The target was the plasmid stabilization system protein from Lachnospiraceae.

Target sequence: MDYKVILSDLAKRQLDDILFYIYATLDNEVAAARILEDAEYTIQKLAQIGGSLKICEEPELAEYGYRKMHFLSHRYLMLYTINGTCIHVDRIYHALEDYKNLPD

Starting binder sequence: GARRLIRRLRRWKRRTDNKDVKLAAILLVKALREAPDSERAKSMARELLEAVESGEKPRETGRSVARRIFEFLIEVAAQ

Predicted structure:
């Protein structure tokens, strides 16, 4: 069974900001394209297997049922929850960011 | 079709000094490759091409155009 994957407005903005930073600030069109392709792949994998990944071990994330999936490159990750047959991607972080202390 | 639009977009990607037009072209090529039958992707490509080929700038800011195309790509991936 495939899940419907929904990105929050914040997650879309985070990804858009990542892409524009790489493209406009780092002047690296190839890397920007690769990250966008990796994001698309990760969304598709979430639809297929996101329901079988473990809830995060961090207490603050576990309390809210958060799970994570890294991009293929492992440079970024999607932080998400499951509600029925929908996966909600709440945030997209660089893998070295402190996503464990969510302000929400 | 989609292939003809892709060839025109790639030409403008190479020729333009406007980085926002260049990004929009990159994203549209990707959108057309991933959803070649999408009338929405084709319409966005025609709009950009008509604007750049007429010598006029797009009415939207180039970043706004690129963001709209980016959101289309995310919608396609999430289906």
């Amino acid at each position: 069974m495939d899940y419907k994957v929904i990105l929050s407005d914040l997650a879309k903005r985070q990804l858009d900001d990542i892409l524009f930073y790489i493209y406009a600030t780092l002047d690296n069109e190839v890397a920007a394209a690769r990250i966008l392709e990796d994001a698309e792949y990760t969304i598709q994998k979430l639809a297929q297997i996101g329901g079988s990944l473990k809830i995060c071990e961090e207490p603050e994330l576990a309390e809210y049922g958060y799970r994570k999936m890294h991009f293929l490159s492992h440079r970024y990750l999607m932080l998400y929850t499951i509600n029925g047959t929908c996966i909600h991607v709440d945030r997209i972080y660089h893998a070295l960011e402190d996503y464990k202390n969510l302000p929400d | 079709g989609a292939r003809r639009l892709i060839r025109r977009l790639r030409r403008w990607k190479r020729r333009t000094d406007n980085k926002d037009v260049k990004l929009a072209a990159i994203l549209l090529v990707k959108a057309l490759r991933e959803a070649p039958d999408s009338e929405r992707a084709k319409s966005m490509a025609r709009e950009l091409l008509e604007a750049v080929e007429s010598g006029e700038k797009p009415r939207e800011t180039g970043r706004s155009v690129a963001r709209r195309i980016f959101e289309f790509l995310i919608e396609v991936a999430a289906q």

All structures and outcomes described here were predicted computationally, and none was measured in the laboratory.

The first mutant changed the binder from E to Q at position 34 and from I to R at position 74. E34, on helix 2, had sat near the like-charged target E40, while I74, on helix 4, had rested against target L7 and I43. The mutant underperformed the starting design by a wide margin in silico, and no reliable binding mode emerged. Placing a charge in a hydrophobic patch was a plausible cause, although the replacements were not tested separately. The starting design remained the baseline.

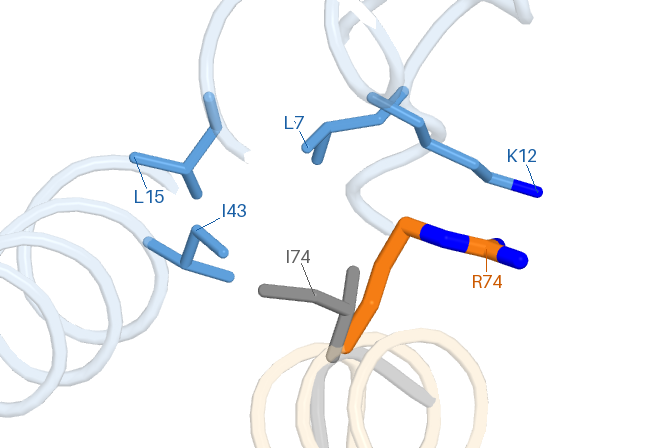
I to R at position 74, overlaid on the baseline pose, with the old side chain in gray, the new one in orange and target L7, K12, L15 and I43 in blue. Throughout, dashed lines are the polar contacts of just the one model drawn; the discussion ignores those that don't recur across predictions.

The second mutant carried A to T at position 78, where the helix 4 alanine had touched target V5. It was expected to be a weaker binder and was set aside. Its placement on the target was uncertain, possibly because a branched side chain needed more room than the site offered.

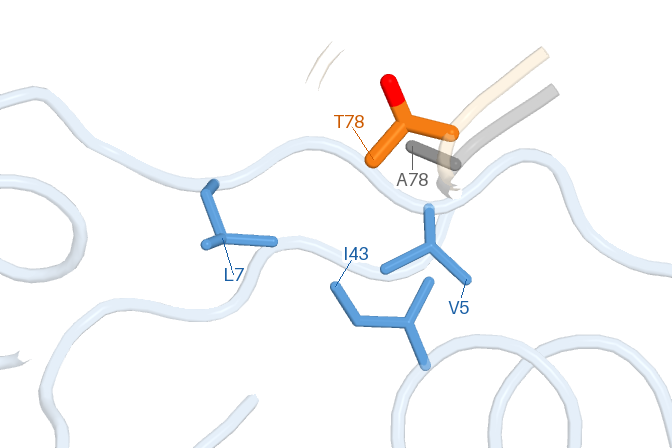
A to T at position 78, near target V5, L7 and I43.

Replacing A with R at position 77 altered the neighboring alanine, which had lain against target E40. This mutant greatly underperformed in silico and had no dependable bound structure. Arginine could in principle have paired with the glutamate, but its bulk may have prevented the helices from approaching closely.

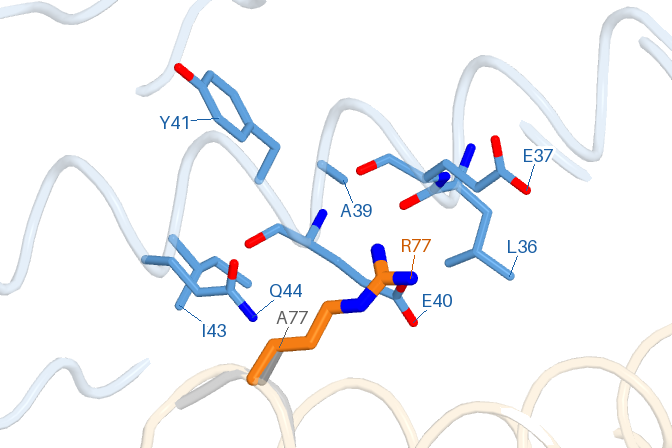
A to R at position 77, overlaid on the baseline pose near target E40, I43 and Q44.

The next replacement, I to L at position 74, reshaped the side chain that had met target L7 and I43. The mutant was expected to be a stronger binder and became the baseline. The leucine contacted target L15. Because the two residues are alike in size and hydrophobicity, moving the branch point away from the backbone probably improved the fit.

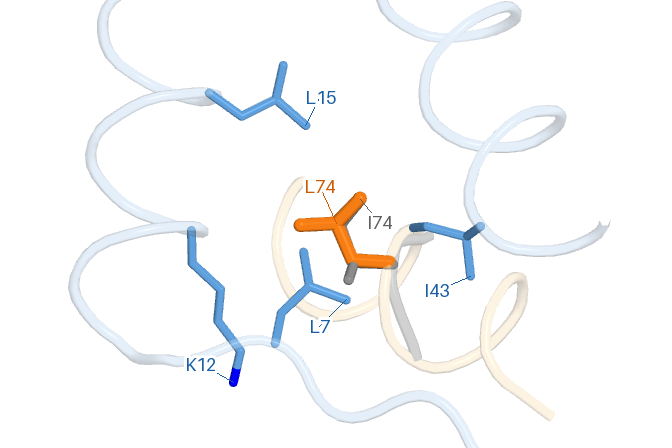
I to L at position 74, among target L7, K12, L15 and I43.

A to I at position 78 put a larger hydrophobic residue in place of the alanine facing target V5. The mutant underperformed the baseline severely in silico and could not be placed with confidence. Together with the threonine result, this suggested that the site had little tolerance for added bulk or branching, whether polar or nonpolar.

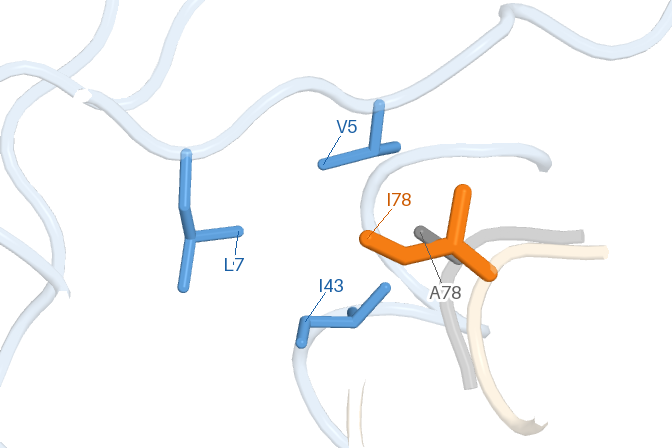
A to I at position 78, near target V5, L7 and I43.

Three helix 4 replacements were then combined: R to F at position 63, R to K at position 67 and A to R at position 77. R63 had formed salt bridges with target D16 and D17 and touched target F20, R67 had paired with target D16, and A77 had met target E40 and I43. The mutant was expected to be a much weaker binder, and its binding mode was unresolved. Losing the R63 salt bridges may have contributed, but arginine at position 77 had already caused a large decline on its own.

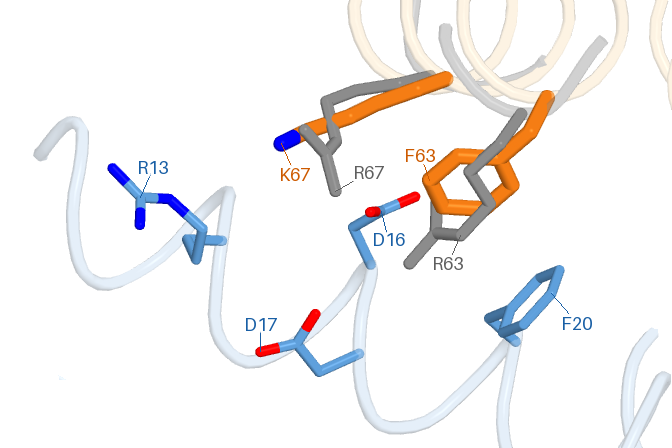
R to F at position 63 and R to K at position 67, overlaid on the baseline pose near target R13, D16, D17 and F20.

On helix 2, D to E at position 20 lengthened a side chain that had only grazed target F20. The mutant outperformed the baseline in silico, and the replacement was carried forward. The glutamate lay against the F20 ring, probably helped by its extra methylene group. Elsewhere, binder K22 reached target Y23 and binder L27 reached target L19, although binder R67 came near the like-charged target R13.

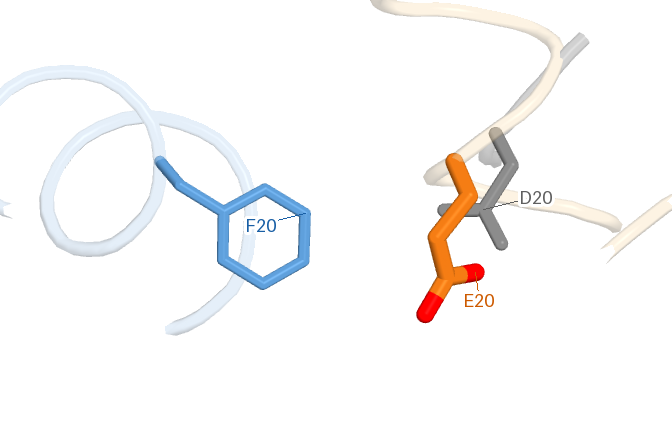
D to E at position 20, beside target F20.

Another mutant combined L to F at position 27, K to W at position 30 and R to H at position 67. On helix 2, L27 had touched target L19, and K30 had lain across target L36 while pairing with target E40. R67 had formed a salt bridge with target D16. The mutant underperformed heavily in silico and yielded no trustworthy complex. Lost charge pairing and crowding by the aromatic rings were both possible explanations.

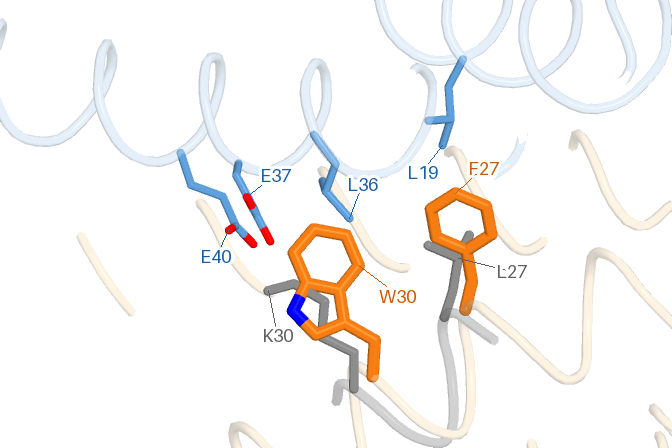
K to W at position 30 and L to F at position 27, overlaid on the baseline pose near target L19, L36, E37 and E40.

K to E at position 19, L to W at position 73 and A to P at position 77 were introduced together. K19, on helix 2, had touched target A24 and hydrogen bonded to its backbone. On helix 4, L73 had skimmed target L36 and E40, and A77 had rested on that glutamate. A far weaker binder was expected, and its orientation was uncertain. Proline could have distorted helix 4, but its effect could not be separated from the charge reversal or the bulky tryptophan.

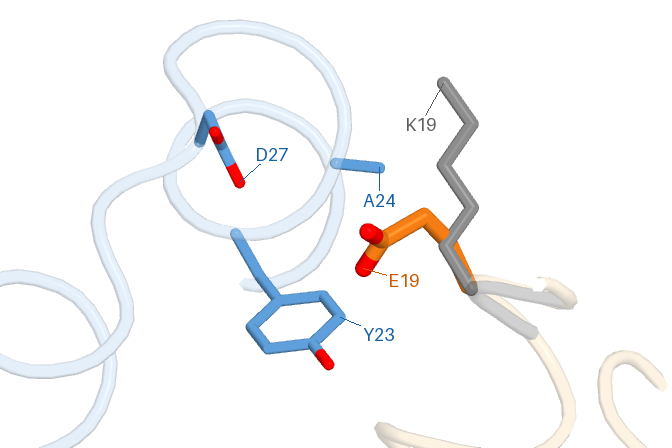
K to E at position 19, overlaid on the baseline pose near target Y23, A24 and D27.

E to I at position 20 removed the charge from the residue lying against target F20. The mutant performed about as well as the baseline in silico, and glutamate was retained. Isoleucine kept the ring contact, and binder E75 gained a salt bridge with target K12. Nonpolar contact with the ring therefore seemed more important here than charge.

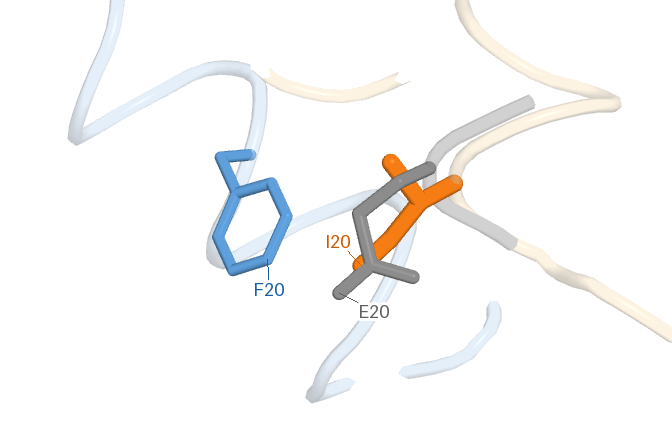
E to I at position 20, beside target F20.

The following mutant carried E to S at position 34, R to N at position 63 and E to F at position 71. E34 had been close to target E40, R63 had paired with target D16 and touched target F20, and E71, on helix 4, had leaned on target K12. The mutant was expected to be a much weaker binder, with no well-defined bound arrangement. Any relief of repulsion at position 34 may have been outweighed by the lost salt bridge or the new phenylalanine.

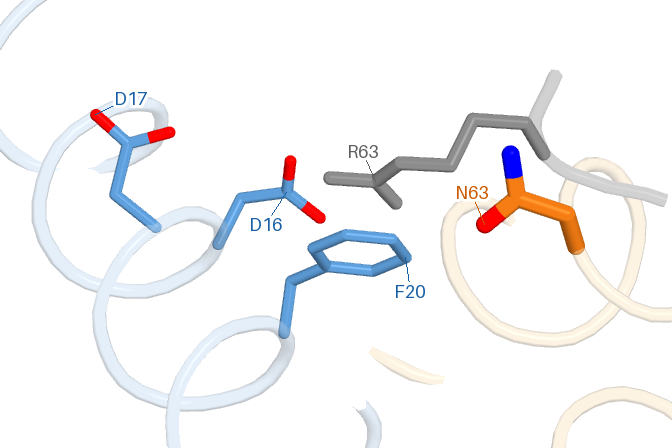
R to N at position 63, near target D16, D17 and F20.

L to Y at position 23 was paired with F to T at position 70. L23, on helix 2, had contacted target F20 and Y23, while F70, on helix 4, had covered target L15, D16, L19 and L36. This mutant greatly outperformed the baseline in silico and took its place. The new tyrosine kept the leucine's partners and added target L19, whereas the threonine touched only target D16. Binder L74 and E75 engaged target K12, the latter through a salt bridge, while binder K22 and L27 lost their contacts with target Y23 and L19, respectively. Shifting aromatic bulk from helix 4 to helix 2 may have let both helices seat better, but neither replacement could be credited alone.

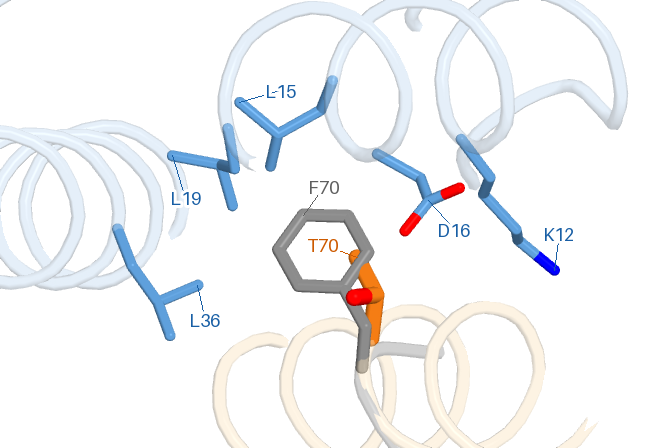
F to T at position 70, among target K12, L15, D16, L19 and L36.

K to E at position 30 was next combined with L to F at position 74. K30 had touched target L36 and paired with target E40, and L74 had contacted target K12, L15 and I43. The mutant underperformed sharply in silico. Binder E30 still touched target L36 but faced the acidic target E37 and E40. The phenylalanine met target L7, L15, L36 and I43, and binder E75 lost its salt bridge with target K12. Charge repulsion was a likely cause, although the larger ring may also have displaced helix 4.

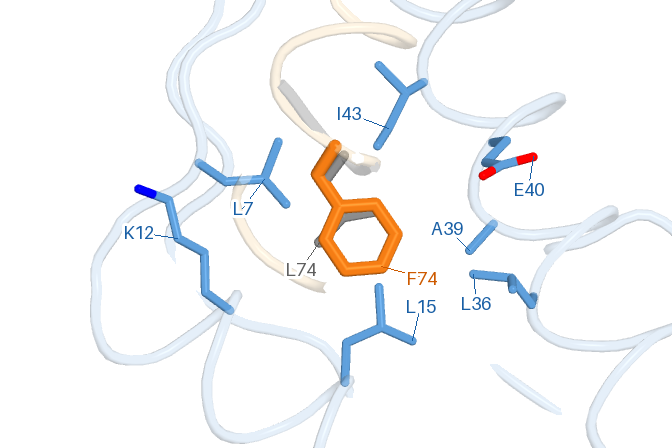
L to F at position 74, among target L7, L15, L36 and I43.

I to F at position 26 enlarged a helix 2 residue that had rested on target Y23 and E29. Predicted binding was essentially unchanged, and the baseline was kept. The ring extended the contact to target A32 and A33, and binder Y23 gained hydrogen bonds with target D16, but binder R67 no longer lay closely against that aspartate. The site appeared to accommodate a larger residue without benefiting from it.

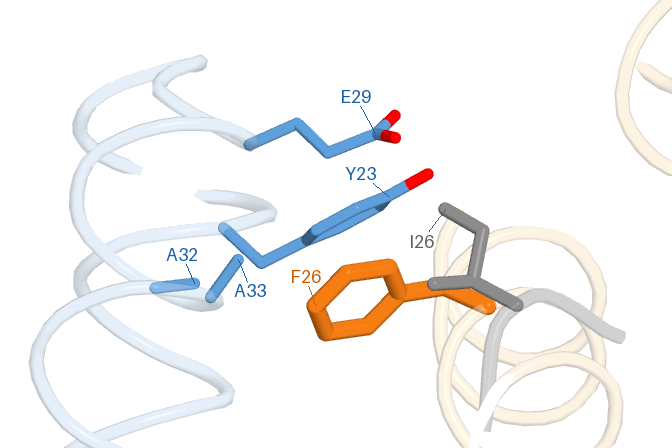
I to F at position 26, near target Y23, E29, A32 and A33.

L to K at position 74 introduced a positive charge where leucine had met target K12, L15 and I43. The mutant was expected to be a far weaker binder and gave no reliable complex. As a single replacement, it supported the earlier inference that a positive charge was poorly suited to this largely hydrophobic patch, which was also bordered by a target lysine.

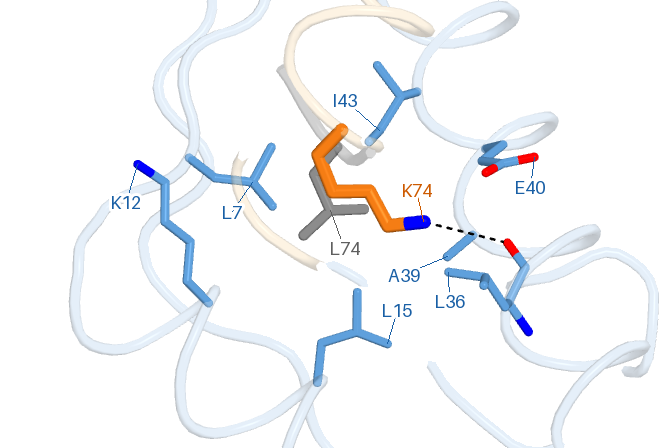
L to K at position 74, among target L7, K12, L15 and I43.

Three side chains were shortened together: T to S at position 16, A to G at position 66 and E to A at position 71. T16, in a loop, had made no persistent target contact. On helix 4, A66 had brushed target D16 and E71 had leaned on target K12. The mutant outperformed the baseline in silico, and all three replacements were kept. Contacts at these positions stayed much the same and did not explain the gain. However, binder Y23 formed hydrogen bonds with the side chain and backbone of target D16, and binder K22 again touched target Y23, so the smaller residues may have allowed a subtle repositioning.

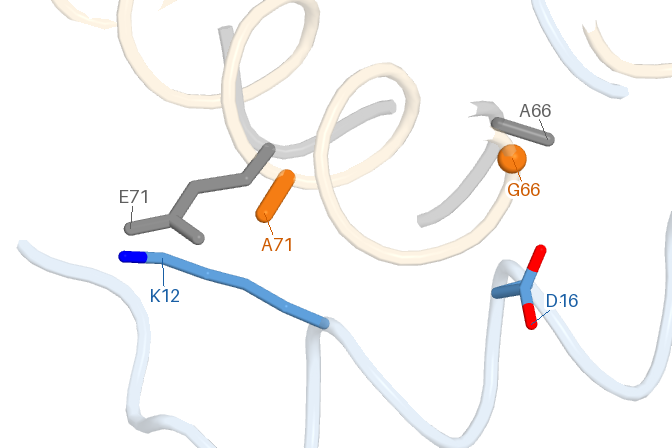
E to A at position 71 and A to G at position 66, near target K12 and D16.

I to F at position 26 was tested again on this baseline, in which isoleucine still contacted target Y23 and E29. The mutant roughly matched the baseline in silico and was not adopted. The ring again reached target A32 and A33, and the backbone of binder K22 gained a hydrogen bond with target Y23. As before, broader contact brought no clear advantage.

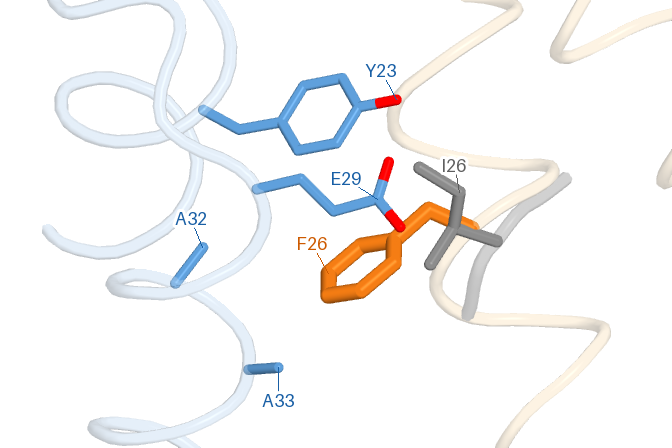
I to F at position 26, with target Y23, E29, A32 and A33.

G to R at position 66 added a long, basic side chain where glycine had made only marginal contact with target D16. The mutant was expected to bind about as strongly as the baseline, so glycine stayed. The arginine formed a salt bridge with target D16 and touched target F20, but binder Y23 lost its hydrogen bonds to that aspartate and binder K22 lost contact with target Y23. These gains and losses may have cancelled out.

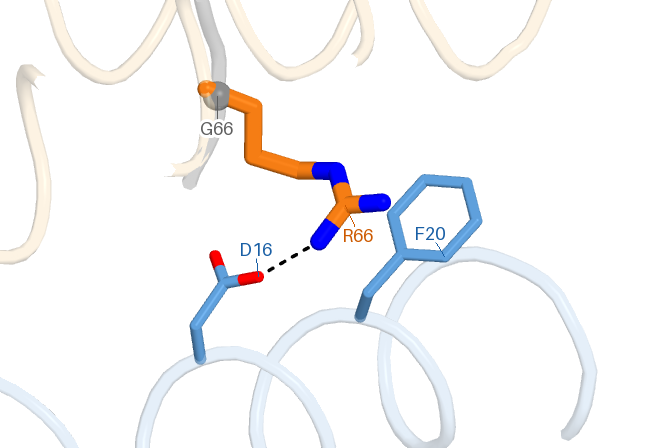
G to R at position 66, near target D16 and F20.

A further mutant combined E to L at position 20, R to E at position 67 and L to I at position 74. E20 had touched target F20, R67 had paired with target D16, and L74 had nestled among target L7, K12, L15 and I43. The mutant underperformed by a large margin in silico. Binder L20 kept the ring contact and binder I74 no longer reached target K12, while binder E67 touched target R13 but sat close to the acidic target D16 and D17. Exchanging a salt bridge for repulsion probably contributed, as may the return to the less favored isoleucine.

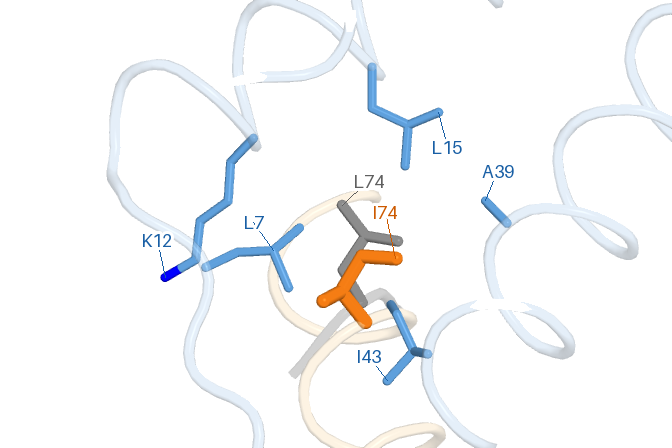
L to I at position 74, among target L7, K12, L15, A39 and I43.

The best design overall carried T to S at position 16, D to E at position 20, L to Y at position 23, A to G at position 66, F to T at position 70, E to A at position 71 and I to L at position 74. It was expected to be a much stronger binder than the starting design, and its interface was predicted with confidence.

Final binder sequence: GARRLIRRLRRWKRRSDNKEVKYAAILLVKALREAPDSERAKSMARELLEAVESGEKPRETGRSVGRRITAFLLEVAAQ

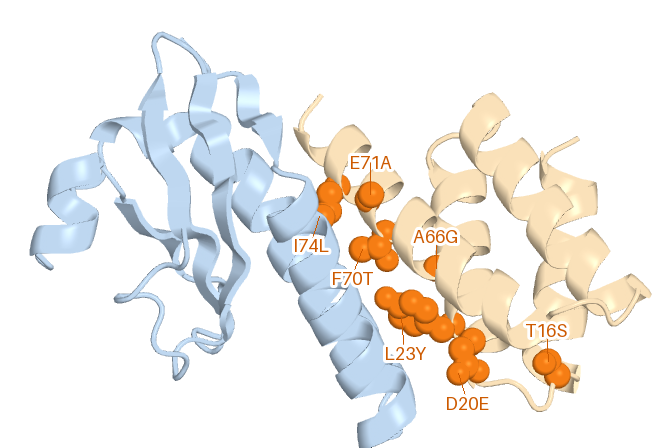
The final complex, with the target in pale blue, the binder in pale orange and side chains that differ from the start as orange spheres.

Overall, the predictions favored a binder that engaged this target mainly through helices 2 and 4. At position 74, leucine best suited the patch formed by target L7, L15 and I43. Tyrosine at position 23, introduced together with a small threonine at position 70, covered target L19, F20 and Y23 and hydrogen bonded to target D16. Position 20 called for a side chain able to lie against target F20, with glutamate and isoleucine serving similarly, and position 26 accepted isoleucine or phenylalanine. The favored designs also kept basic residues opposite the target's acids, with binder R63 and R67 at the target D16 and D17 patch and binder K30 at target E40, although these were only ever replaced alongside other residues.

The predictions disfavored a positive charge at position 74 and the larger residues tried in place of alanine at positions 77 and 78. With less certainty, they also argued against acidic residues at positions 30 and 67. Added bulk at positions 26 and 66 was tolerated but brought no predicted gain in binding.